# Designing a minibinder for leucine-responsive regulatory protein

The target is leucine-responsive regulatory protein.

Target sequence: MSNSQNKSIDRIDRNILVELQKNARISNIELSKRVGLSPTPCLERVKRLEKEKYIKGYQAILNPQKLEAALLVLVEITLTKTSPDVFDDFSKAVHELDVIQECHLVSGNFDFLLKTRVADMVAYRELLGDTLLRLPAVSESRSYVVMEEVKSTNFLPIKR

Starting binder: GPPIRAGNVLEIFVKDAEDENGNPVIILRITYISPDGRDILEQTFQVPDLDAVQAVREATIVR

All structures and binding changes here are computed predictions, not measurements.

## The loops and the helix

If the binder's V9W variant were built, would it outbind the starting design, our baseline? Probably not; it is predicted to fall short. Binder V9 sits in a loop against target M121. With tryptophan there, the binder cannot be placed reliably, perhaps because the ring is too bulky.

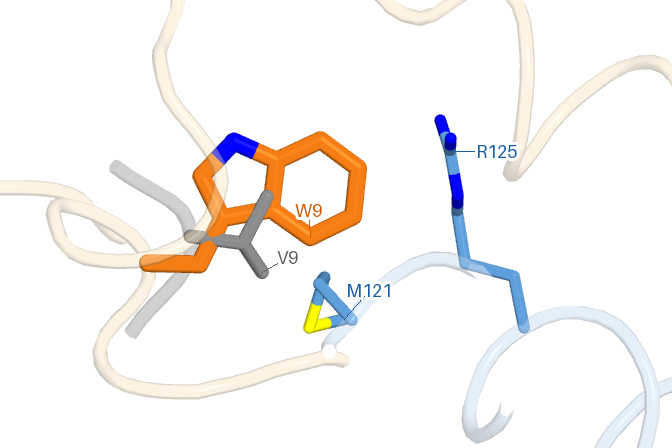
V9W near target M121 and R125, with the old side chain gray, the new one orange and target residues blue. Each close-up shows one of several predicted models, with close polar atoms joined by dashes; the text counts only contacts that most of the models share.

Does binding get better or worse with I26V and A59L? Better, the prediction says, and both edits join the baseline. Binder position 26, in the second strand, has no lasting target contact either way. Loop residue L59 now grazes target R125, and binder Q54 gains a hydrogen bond to target D130. Neither edit can be credited alone.

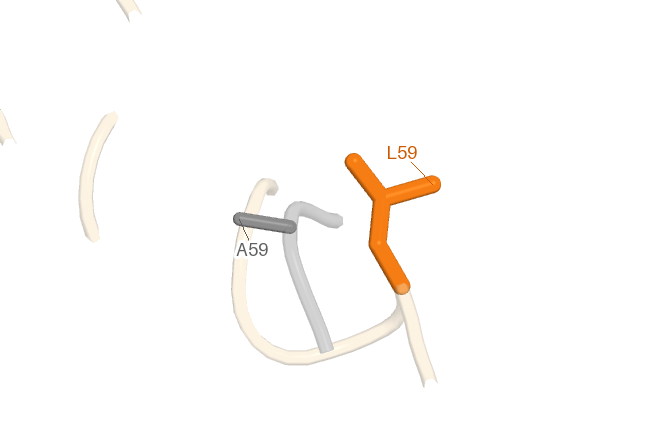
A59L, with no target residue close enough to draw.

What does V53S do to binding? Predicted binding improves, and the edit is kept. On the binder's helix, valine only brushes target L133, whereas serine hydrogen-bonds to target R134 and the G129 backbone. Binder A52 and V56 gain packing, though I12, D16 and L50 lose some. The small, polar side chain may let the helix settle more snugly.

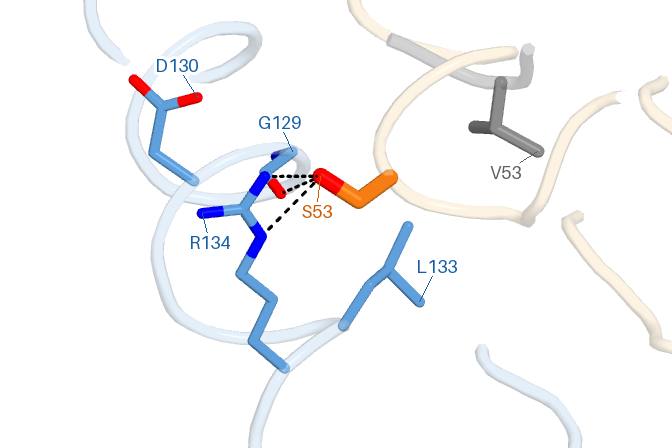
V53S near target G129, D130, L133 and R134, with the old binder laid onto the new pose.

## The paired strand and its flanks

Are I12N, F13W and R57L together predicted to strengthen or weaken binding? To weaken it greatly. In the baseline, strand residue I12 rests against target M121 and L128, F13 lies along target E140 and R142, and helix residue R57 forms a salt bridge with target D130. The variant has no dependable placement. Putting polar asparagine into a hydrophobic patch is one plausible cause.

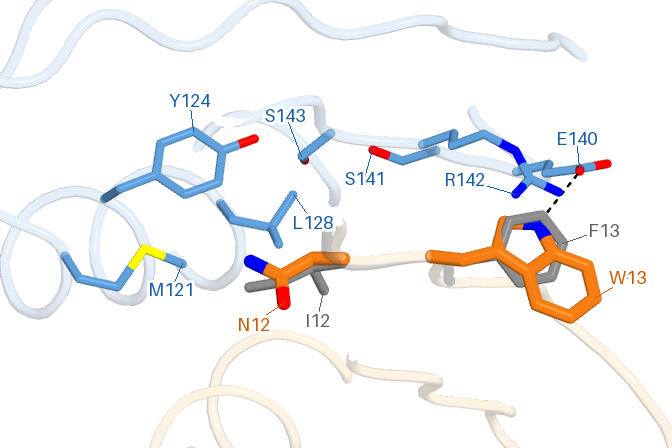
I12N and F13W near target M121, Y124, L128 and E140 through S143.

Would a variant with L10I, D16T and S53I beat the baseline? Probably not; it is predicted to fall far short. Binder positions 10 and 16 keep their backbone hydrogen bonds to target V145 and S139. Isoleucine at 53, however, loses both of serine's hydrogen bonds, and nearby helix packing recedes, making that edit the likeliest cause.

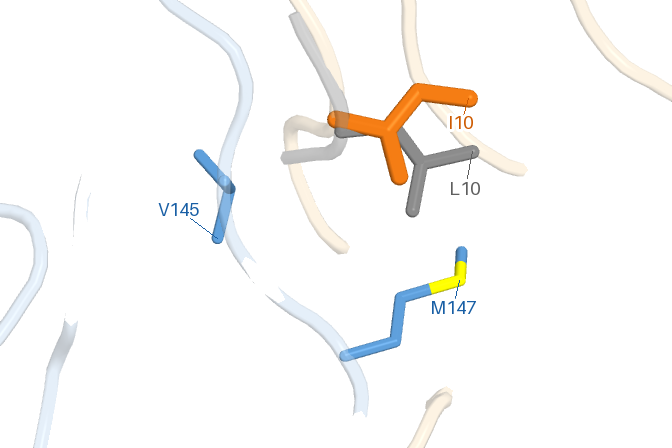
L10I beside target V145 and M147.

Is binding better or worse with D16N, I61Q and R63I? Neither, by prediction, so the baseline stays. Binder N16 keeps the backbone bond to target S139. In the binder's tail, Q61 gives up isoleucine's contacts with target M121 and R125. Position 63 trades a salt bridge to target D120 and contact with V122 for packing against target R125. The tail seems adaptable.

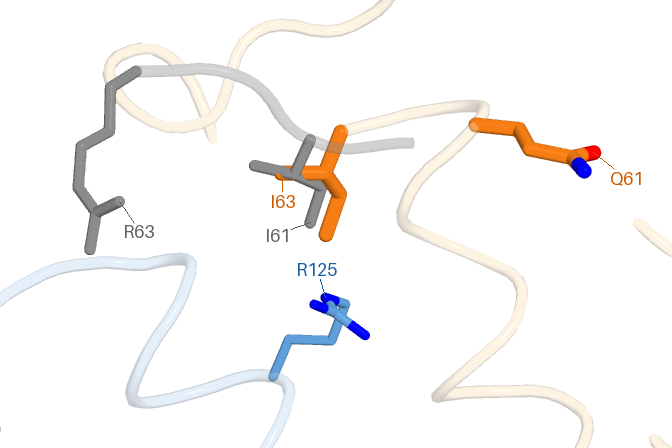
R63I and I61Q near target R125, with the old binder laid onto the new pose.

What follows from K15P with I61M? Predicted binding drops sharply. In the baseline, K15 leans on target E140, and I61 on target M121 and R125; the variant's placement is uncertain. Proline restricts the backbone and lacks an amide hydrogen, so it may distort the strand that pairs with the target.

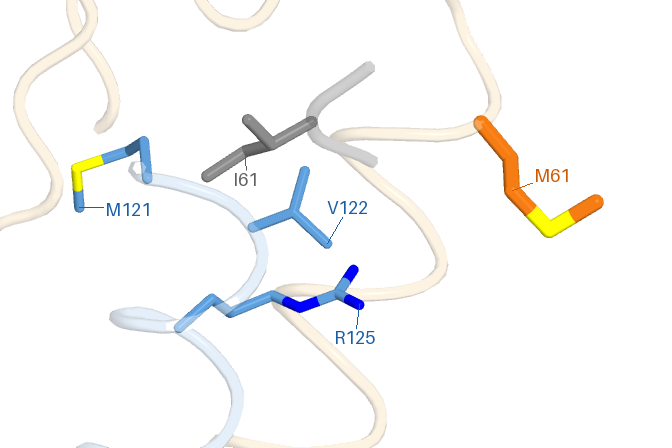
I61M near target M121, V122 and R125, with the variant laid onto the baseline's pose.

Should we expect V14T and A52F to strengthen or weaken binding? They are predicted to weaken it. Binder T14 keeps valine's contacts and adds hydrogen bonds to target S141, while F52 reaches target G129 as well as L133. Yet binder V56 loses target L128 and G129. The ring may crowd the helix, or burying a hydroxyl may cost more than its bonds repay.

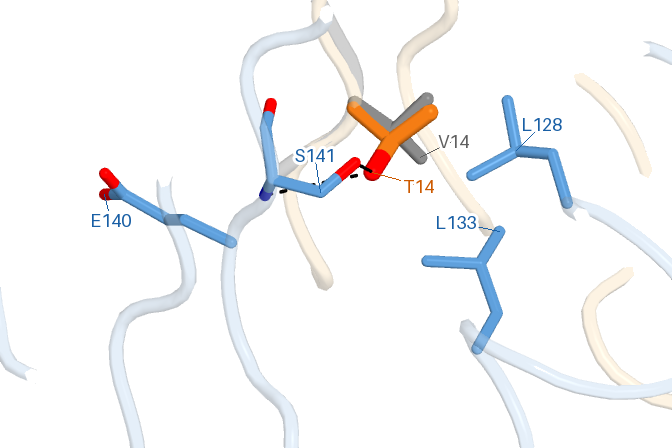
V14T among target L128, L133, E140 and S141.

Suppose we build F13L with S53E: does it outdo the baseline? Probably not; modelled binding is weaker. Binder L13 still lies against target E140 and R142. E53 forms a salt bridge with target R134 but loses the G129 backbone bond, and binder A52 leaves target L133. A new charge pair may not make up for serine's close fit.

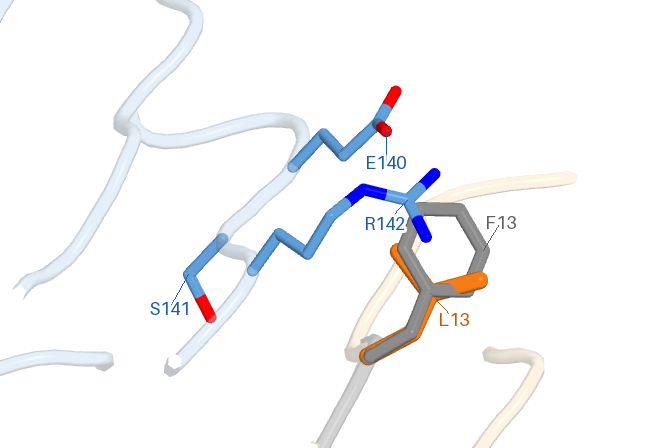
F13L beside target E140, S141 and R142.

Which way does binding move with V9L and R57E? It is predicted to get worse. Binder L9 touches target M121, as valine does. At binder position 57, glutamate removes a like-charge pairing with target R134, but replaces the salt bridge to target D130 with two neighbouring negative charges, which probably accounts for the loss.

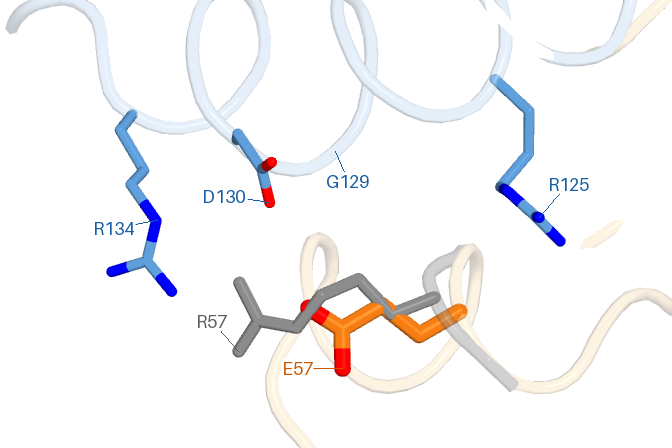
R57E near target R125, G129, D130 and R134.

How would you sum up the effect of E11K and F13Y? Greatly reduced predicted binding. Binder Y13 keeps phenylalanine's contacts and adds a hydrogen bond to target E140. K11 loses glutamate's salt bridge with target R142 and rests against target Y144 instead. The charge reversal is the more likely cause.

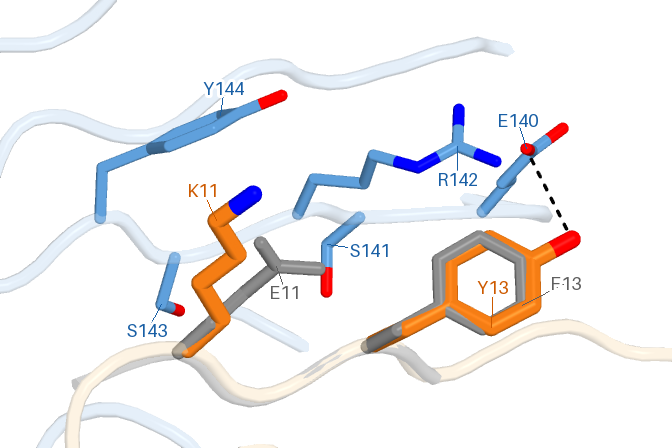
F13Y and E11K along target E140 through Y144.

## The edges of the interface

Is I33F predicted to strengthen or weaken binding? Neither; it stays about the same, and the edit is not kept. On the binder's second strand, I33 has no persistent target contact, whereas phenylalanine reaches target M147. An added hydrophobic contact need not bring a gain.

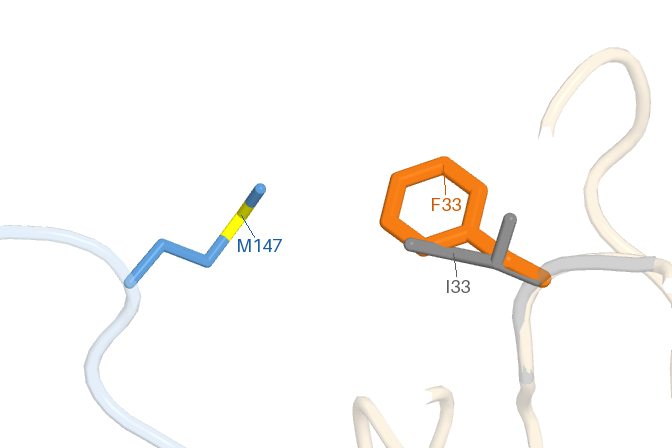
I33F beside target M147.

Would a P3E variant beat the baseline? Probably not; they are predicted to be even, so the baseline stands. Neither proline nor glutamate holds a target contact from this binder loop.

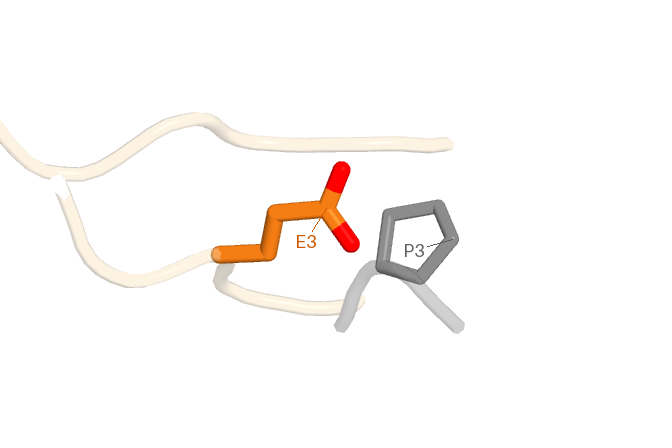
P3E, with the old binder laid onto the new pose and no target residue near enough to draw.

## The helix and the tail

With A52E, S53T and V62R, does binding improve or decline? It is predicted to decline sharply. Binder T53 keeps the hydrogen bond to target G129 but loses the one to R134. E52 still meets target L133, putting a charge against a hydrophobic side chain, and R62 loses valine's faint contact with target V122. Either helix edit could be responsible.

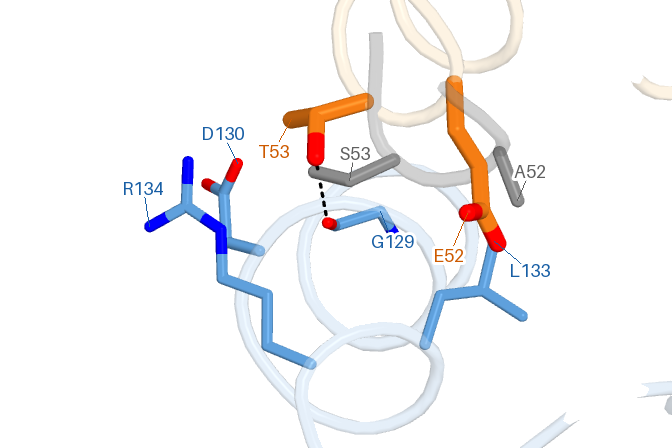
S53T and A52E near target G129, D130, L133 and R134.

What is the consequence of K15Y, S53Y and V56M? Computed binding falls steeply, and no reliable complex emerges. In the baseline, K15 touches target E140, S53 supplies its hydrogen bonds, and V56 nestles among target L128, G129 and L133. Larger side chains probably do not fit this face of the helix.

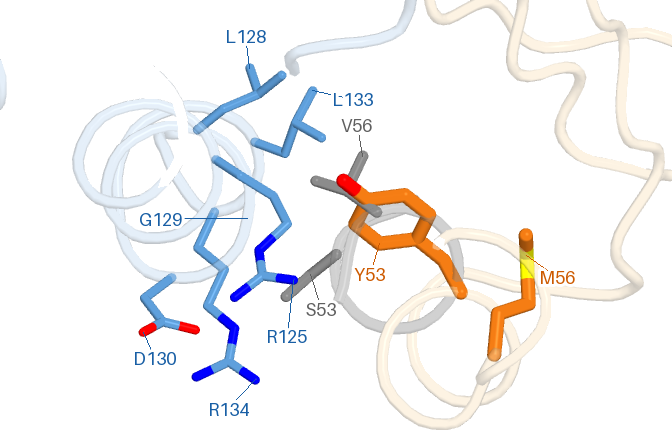
S53Y and V56M near target R125, L128, G129, D130, L133 and R134, with the variant laid onto the baseline's pose.

Are L10H, S53W and R63E expected to tighten or loosen binding? To loosen it greatly, leaving the binder's position unresolved. Histidine replaces a leucine that touches target M147, tryptophan replaces the hydrogen-bonding serine, and glutamate reverses the charge paired with target D120. Any of these could contribute.

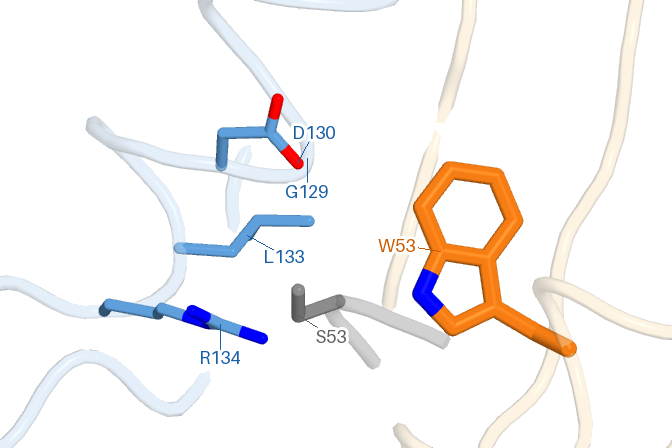
S53W near target G129, D130, L133 and R134, with the variant laid onto the baseline's pose.

Would a variant carrying R5P, I61M and R63Y outbind the baseline? Most likely yes, the prediction says, and all three edits are kept. Binder loop position 5 has no stable target contact before or after. M61 keeps target M121 but loses R125, while Y63 gives up the salt bridge to target D120 and only skims V122. Binder I12 shifts from target M121 to Y124. These contacts do not explain the gain. Methionine's acceptance here does point to K15P as the likelier cause of the earlier drop.

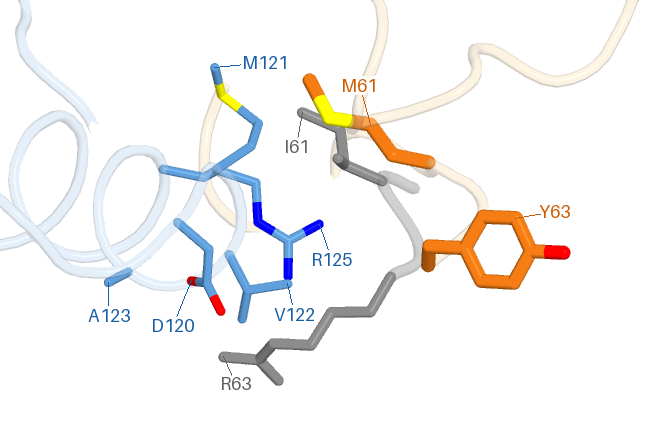
I61M and R63Y near target D120, M121, V122, A123 and R125.

Does binding get better or worse with A52G? Worse, according to the prediction. Binder A52 sits against target L133, which glycine hardly reaches. Losing the methyl group probably costs packing, and glycine's flexibility may also destabilize the helix.

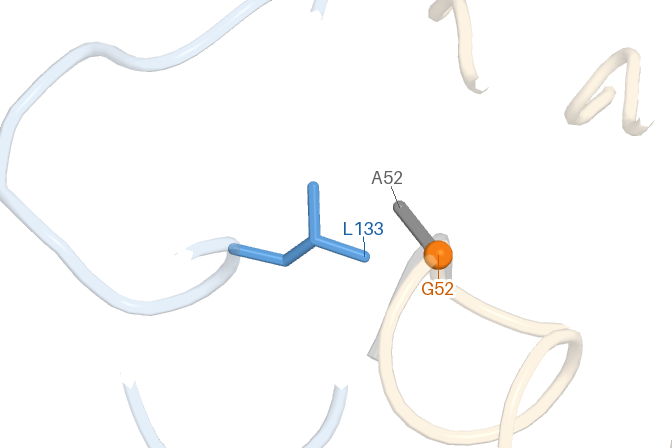
A52G beside target L133.

## The whole interface

The best design carries R5P, I26V, V53S, A59L, I61M and R63Y, and is predicted to bind far better than the start.

Final binder: GPPIPAGNVLEIFVKDAEDENGNPVVILRITYISPDGRDILEQTFQVPDLDASQAVRELTMVY

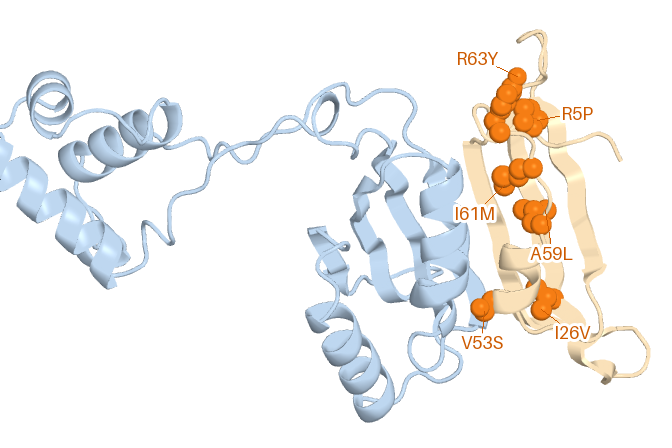
The final complex, with the target pale blue, the binder pale orange and side chains that differ from the start as orange spheres.

So what does this target want? The predictions favor a binder strand whose positions 10, 12, 14 and 16 form backbone hydrogen bonds with target V145, S143, S141 and S139. Hydrophobic I12 and V14 cover target Y124, L128 and L133, F13 lies across target E140 and R142, and acidic E11 pairs with target R142.

On the binder's helix, they favor alanine at 52 against target L133 and serine at 53 bonded to target G129 and R134, both supported by single edits. Combined edits also suggest keeping compact V56 and a positive charge at 57 facing target D130. Binder V9 and M61 supply moderately sized hydrophobic side chains around target M121.

The predictions disfavor tryptophan at binder position 9 and glycine at 52. Less certainly, because the edits come in groups, they disfavor bulk at 52, 53 and 56, polar residues at 12 and 14, proline within the paired strand, and charge reversal at 11 or 57.